Interviewer: The target is a bacterial PilT domain protein: MYAIDTNVLIRYIIEDDPEQAQKATEAIEQLTTEKQGFISCIVLCELNWVLKTAYKISKPERVATLQKVLSVPVFEIEQLDCCLKALRRYEKGKADFSDYLIQQIGEKHGYEILLTFDQKASRETGFQCPF

The starting design is a 94-residue minibinder: MEELAKKYGLDLRKVKNIIKQAYYDEMKGKSAKEILKAVDRLAREMGLSGEDLVKMKIVGMKFLAEMKEFDGEDASEAKKEAKEAEEELKKMQN

Predicted starting complex, target first:
């Protein structure tokens, strides 16, 4: 039915603006399992980043939020398999959620290694520093 | 999920919807049997019955096993449940 942008999703989750939260909820409540709202990989990555930087929300709480978003019946999640695997890695690892998601999407397309200059991330399975 | 849905002839949208909700329980540490019960309940709510219900249970447990192996965790319980559901399907098909 709709693609849902990051700000609409934030208002639905955070409810720090009552009027916008109500309008976001009304829009999402129109969705059904037959006419879902689309959540892209970009929106999921942006959501995590905004919660971290703008709202100073802890990693465990951001992981819990992402877990809930991925489970919502009326949301169609882009690359759901990759998102679930990336979130599991994110919960346990030290790289950013977007890095795990990039790596999982690449792996699905036959590119098993993500090149990165991030030394912490390069020590994890599926990542490599060029030097 | 797409490969599993195709193999068993299930509607991919229903498969994705059932699995993402049931897998939320796995993220909370639920057992393979508890997750199977969630798959069964969700599948019934989405109108699956007969062979399709059993096929969905197979798909759900195979996906759980895949995720357990991805994490380096013990997948044996999920694999056992998948095998039992496969045997149930065979009995229905003679």

Where do they meet?

Designer: Two binder helices cover a mostly helical site. On the target, Leu80 and Leu84 form a hydrophobic patch between exposed backbone around Pro73 and a basic cluster of Lys85, Arg88, Arg89 and Lys92. All structures and binding effects here are computed, not measured. Each round mutates the best design so far, the reference.

Interviewer: Does Q21F+E26L+F70S+D71E undermine what the starting design does well?

Designer: Yes, predicted binding falls sharply. Originally, binder Gln21 meets target Pro73, while binder Glu26, Phe70 and Asp71 engage the basic cluster. The mutant cannot be placed reliably, so its contacts are unknown.

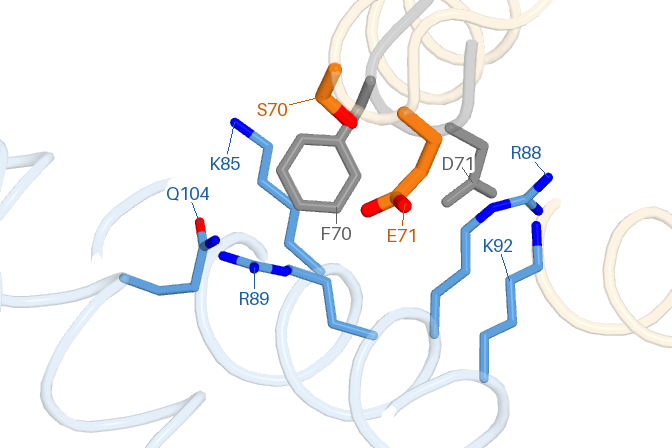
D71E and F70S near target Lys85, Arg88 and Lys92, with old side chains gray, new ones orange and target residues blue. Only one of the repeated predictions is pictured each time, with dashes for its possible hydrogen bonds; the discussion ignores those that don't recur across predictions.

Interviewer: Does N17Q+Y23F+S49K+M67F disrupt association?

Designer: No, modelled association improves, and this becomes the reference. Binder Gln17 hydrogen-bonds to the backbone of target Pro73, which asparagine only grazed. Binder Phe23 gives up tyrosine's hydrogen bond to target Arg88 but adds Leu87 alongside Leu84. Binder Phe67 keeps methionine's contacts with target Leu84 and Lys85 and adds Arg88, while position 49 stays off the interface. Better hydrophobic coverage may help, but no mutation is isolated.

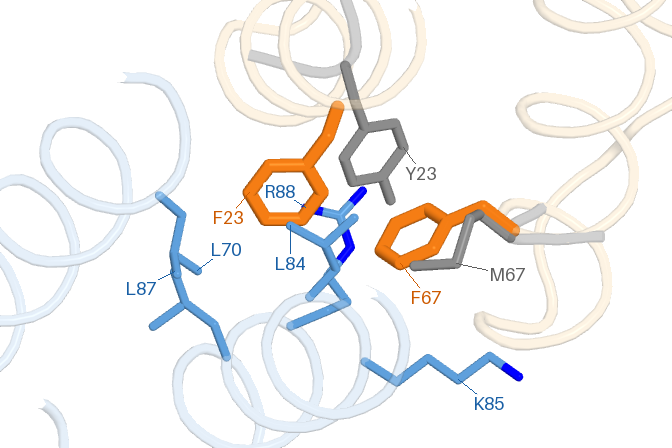
M67F and Y23F near target Leu84, Lys85, Leu87 and Arg88.

Interviewer: How does binding shift, if at all, with E26D?

Designer: It shifts far downward in the prediction. Binder Glu26 has no stable partner in the reference, whereas the shorter aspartate forms a salt bridge with target Arg88. Meanwhile, binder Phe63 loses target Leu84, so the bridge may come at the expense of hydrophobic fit.

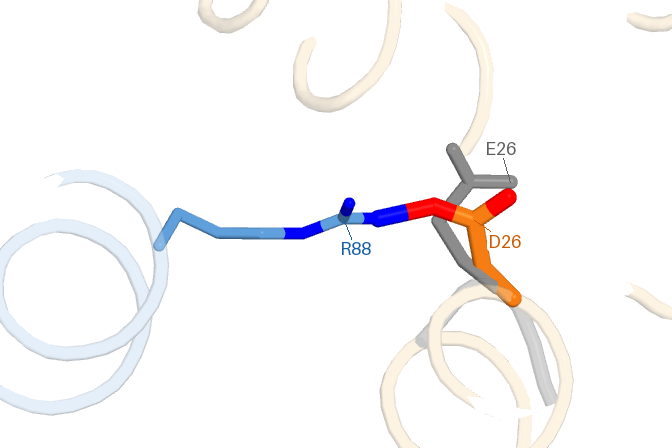
E26D beside target Arg88.

Interviewer: After R13K+K20E, does the binder bind more or less avidly?

Designer: Much less avidly, by prediction, with no dependable placement. Binder Arg13 only skims the target, but Lys20 lies against target Ser71 and Leu80 and hydrogen-bonds to the backbone of Val72 and Phe75. Glutamate cannot donate to backbone carbonyls, making it the likelier cause.

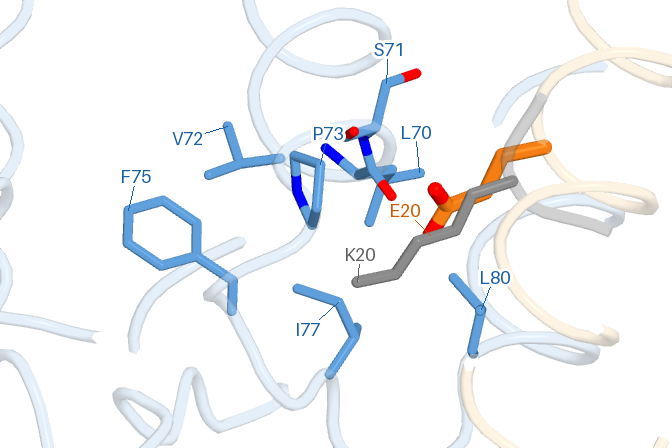
K20E near target Ser71, Val72, Phe75 and Leu80.

Interviewer: True or false: K28N would boost affinity.

Designer: True, predicted affinity rises, and the mutation is kept. Both side chains merely brush target Gln67. Binder Arg13 gains a hydrogen bond to the backbone of target Glu34, but the local contacts don't explain the improvement.

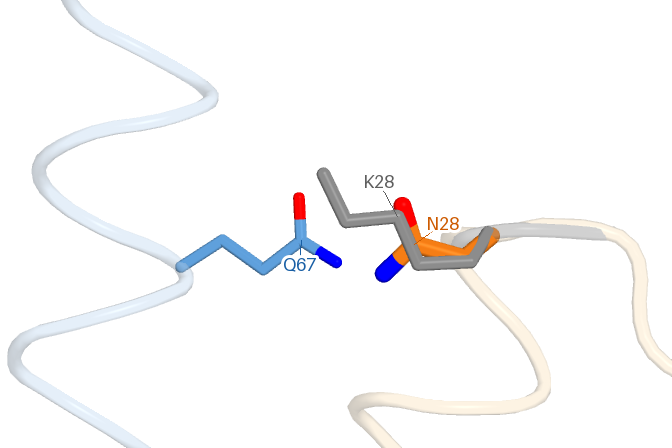
K28N beside target Gln67.

Interviewer: Does I19V+E26D undermine the new reference?

Designer: Yes, computed binding drops steeply. Binder residue 19 stays at the fringe of target Leu84. Binder Asp26 again pairs with target Arg88, and binder Phe63 again loses Leu84, suggesting the same poor trade.

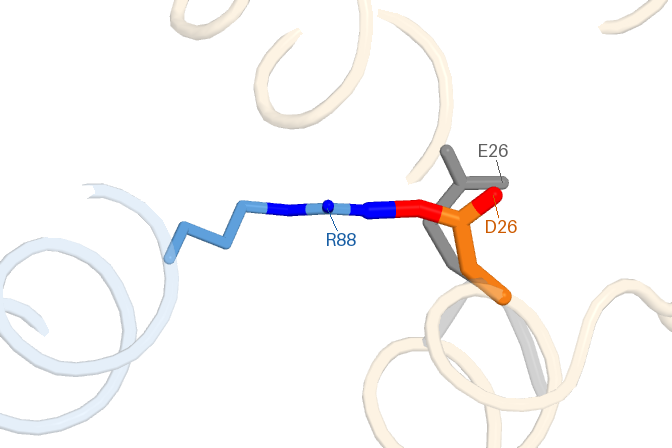
E26D with target Arg88.

Interviewer: Does R13Q+F70L disrupt association?

Designer: Yes, predicted association weakens. Binder Gln13 lacks arginine's bond to target Glu34. Binder Phe70 spans target Lys85, Arg89 and Gln104, while the smaller leucine meets Lys85 and Arg88. Either change could be responsible.

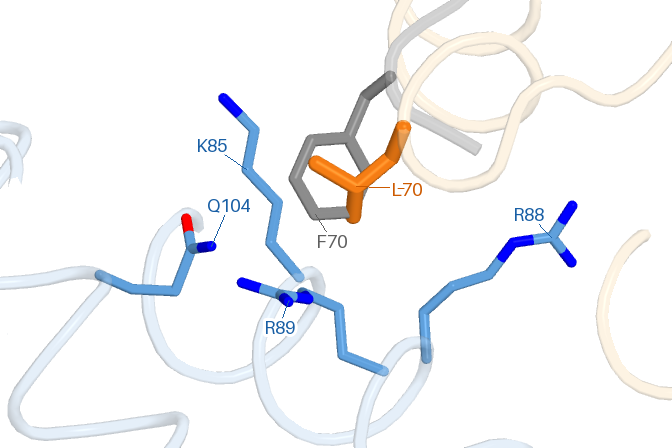
F70L near target Lys85, Arg88, Arg89 and Gln104.

Interviewer: Can you tell me how binding shifts with M1R+R13H+F23Y+N28P?

Designer: Far downward, in the model, and no reliable arrangement emerges. In the reference, binder Met1 rests on target Leu80 and Asp81, binder Arg13 bonds to target Glu34, and binder Phe23 covers target Leu84 and Leu87. All three change, and proline may also distort the binder's helix.

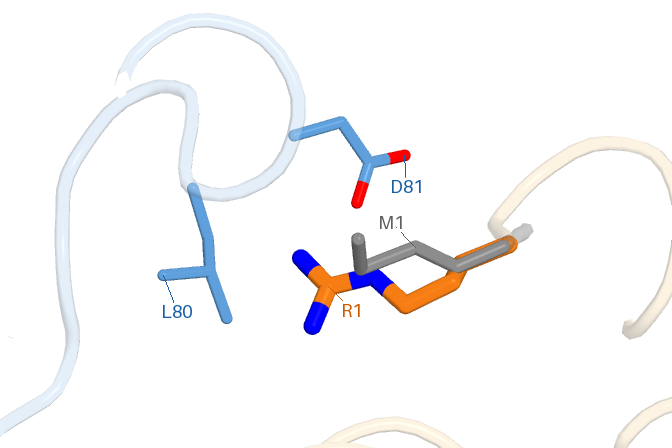
M1R near target Leu80 and Asp81.

Interviewer: After I19V+F63W, is binding more or less avid?

Designer: More avid, the prediction suggests, and both mutations join the reference. Binder Trp63 keeps phenylalanine's contact with target Leu84 and adds a hydrogen bond to Asp81, which its indole NH can donate. Binder Val19, like isoleucine, hardly reaches Leu84. Tryptophan is the plausible contributor, though it is not tested alone.

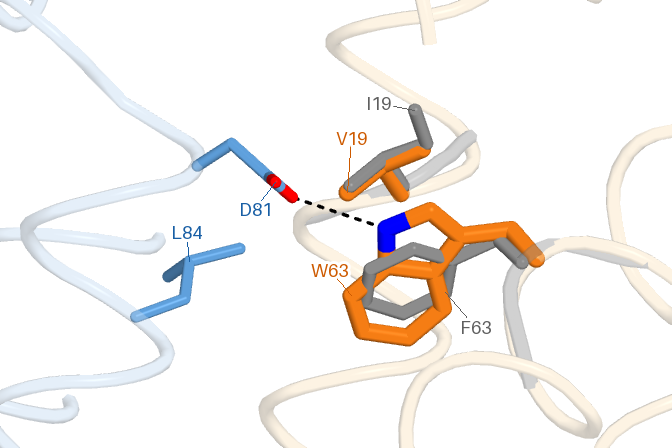
F63W and I19V near target Asp81 and Leu84.

Interviewer: True or false: R13Y+K16R+F23Y+Y24L would raise affinity.

Designer: False; expected affinity falls. Binder Tyr13 gains target Thr33 and Gln36, and binder Arg16 preserves lysine's salt bridge to target Glu76. However, binder Tyr23 loses target Leu87, and binder Leu24 loses target Gln67 and scarcely reaches Ser71. Those losses may outweigh the gains.

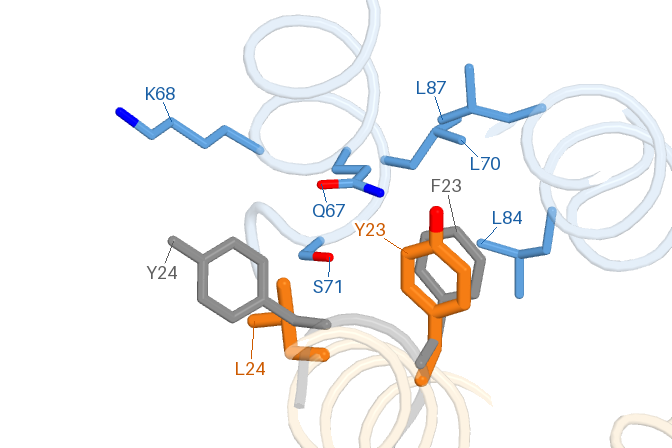
F23Y and Y24L near target Gln67, Ser71, Leu84 and Leu87.

Interviewer: Does V19I+K20T+F67Y+F70L undermine what the reference does well?

Designer: Yes, modelled binding suffers badly. Binder Thr20 keeps target Leu80 but lacks lysine's backbone bonds, probably for want of reach, and binder Leu70 retains only target Lys85. Binder Tyr67 adds a bond to the backbone of target Leu84 without rescuing the combination. Position 19 remains marginal.

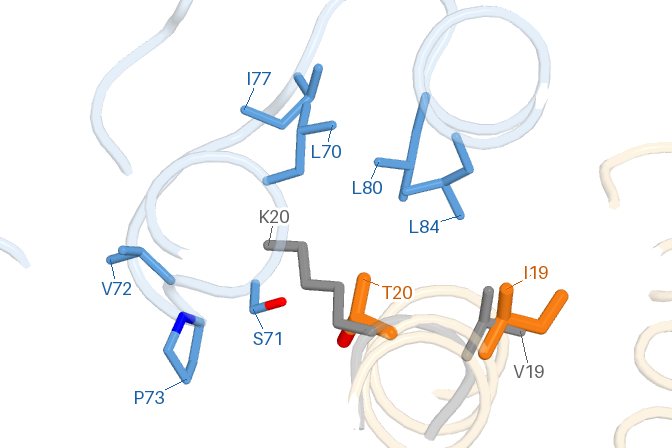
K20T and V19I near target Ser71, Val72, Leu80 and Leu84.

Interviewer: Does Q17M+K20G disrupt association?

Designer: Yes, severely, by prediction. Binder Met17 touches target Thr33 and Pro73 without glutamine's hydrogen bond. Binder Gly20 bonds through its backbone to target Ser71 but has no side chain to reach Val72 and Phe75. Losing lysine again looks costly.

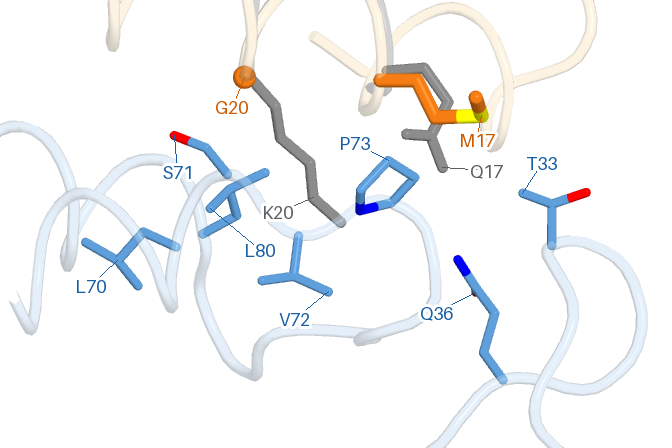
K20G and Q17M near target Thr33, Ser71, Val72 and Pro73.

Interviewer: How, if at all, does D71W shift binding?

Designer: Predicted binding shifts sharply downward. Binder Asp71 forms salt bridges with target Arg88 and Lys92. Tryptophan lies against target Lys85, Arg88 and Arg89 but carries no charge, so added bulk apparently cannot replace those bridges.

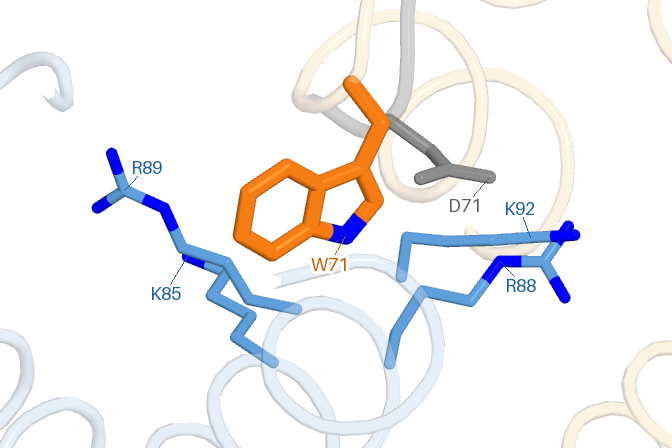
D71W near target Lys85, Arg88, Arg89 and Lys92.

Interviewer: After Q17I, does the binder hold on more or less avidly?

Designer: Apparently neither; computed binding is about level, so the reference keeps Gln17. Isoleucine loses the hydrogen bond to target Pro73 but still touches that residue and adds Thr33. The bond seems dispensable, or is offset by new contacts, including binder Arg13 bonding to the backbone of target Thr33.

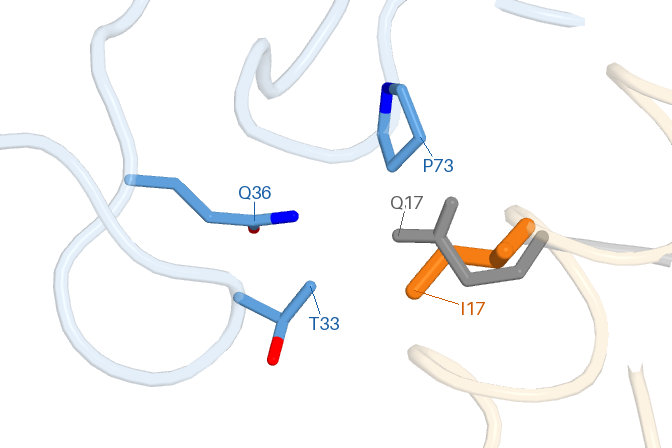
Q17I near target Thr33, Gln36 and Pro73.

Interviewer: True or false: M1I+Q17V would boost affinity.

Designer: False; predicted affinity declines. Binder Ile1 retains target Leu80 and Asp81, while binder Val17 touches target Pro73 without a hydrogen bond. Since Q17I tolerates losing that bond, the contacts offer no clear explanation.

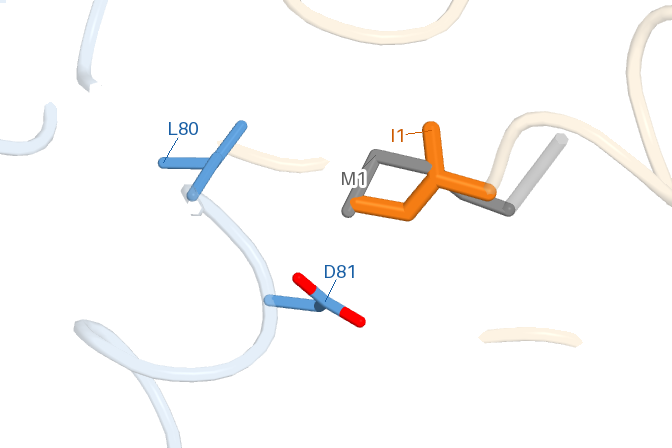
M1I near target Leu80 and Asp81.

Interviewer: Does Q17R+Y24L+F70E+Q93K undermine the reference?

Designer: Yes, expected binding is far weaker. Binder Arg17 trades target Pro73 for Thr33. Binder Glu70 gains a salt bridge with target Lys85 but gives up Arg89 and Gln104. Binder Leu24 keeps tyrosine's partners this time, and position 93 has no lasting contact, so suspicion falls on 17 and 70.

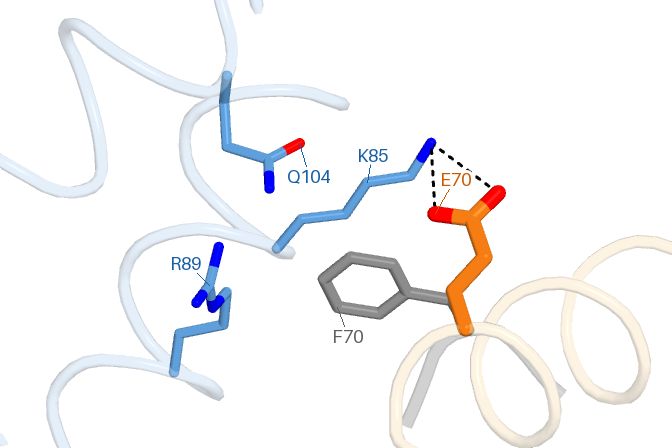
F70E near target Lys85, Arg89 and Gln104.

Interviewer: Does M27L+D71K disrupt association?

Designer: Yes, modelled association is greatly weakened. Binder Leu27 keeps target Gln67 but loses methionine's contact with Arg88. Binder Lys71 still touches target Arg88, but the bridges to Arg88 and Lys92 vanish. Placing positive charge in this basic cluster probably contributes.

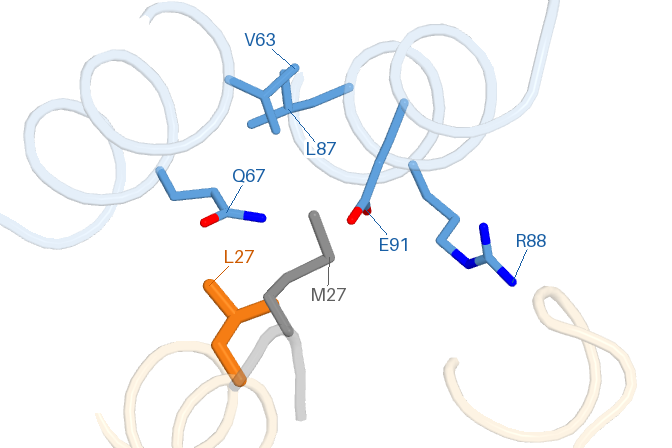
M27L near target Gln67, Leu87 and Arg88.

Interviewer: Which design is best overall?

Designer: The one carrying N17Q+I19V+Y23F+K28N+S49K+F63W+M67F, predicted to bind far better than the start: MEELAKKYGLDLRKVKQIVKQAFYDEMNGKSAKEILKAVDRLAREMGLKGEDLVKMKIVGMKWLAEFKEFDGEDASEAKKEAKEAEEELKKMQN

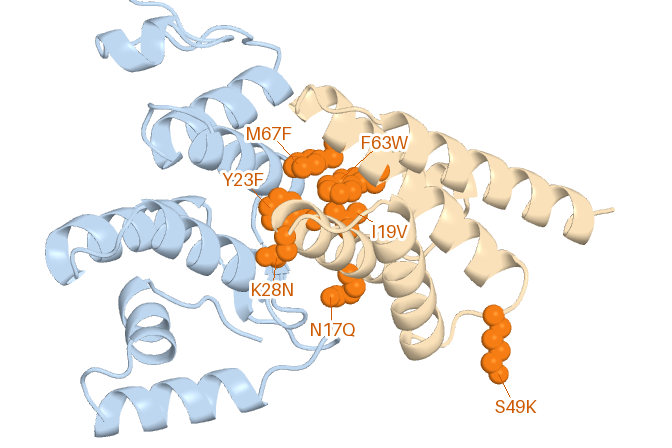
The final complex, with the target pale blue, the binder pale orange and side chains that differ from the start as orange spheres.

Interviewer: What does this target want from a binder?

Designer: The predictions favor an aromatic centre with polar anchors on either side. Binder Phe23, Trp63 and Phe67 surround target Leu84, with the tryptophan also bonding to target Asp81. On one side, binder Lys20 offers a long hydrogen-bond donor to the backbone of target Val72 and Phe75. On the other, binder Asp71 offers negative charge to target Arg88 and Lys92.

Around these, the predictions favor keeping the binder's broad rings at Tyr24 and Phe70 and a positive side chain at 16 facing target Glu76. Position 17 accepts glutamine or isoleucine.

They argue against aspartate at 26, removing the charge at 71, and shortening or reversing the charge of Lys20, although the evidence at 20, as at the aromatic positions, comes from combined mutations. A new salt bridge deserves caution when hydrophobic contact disappears with it.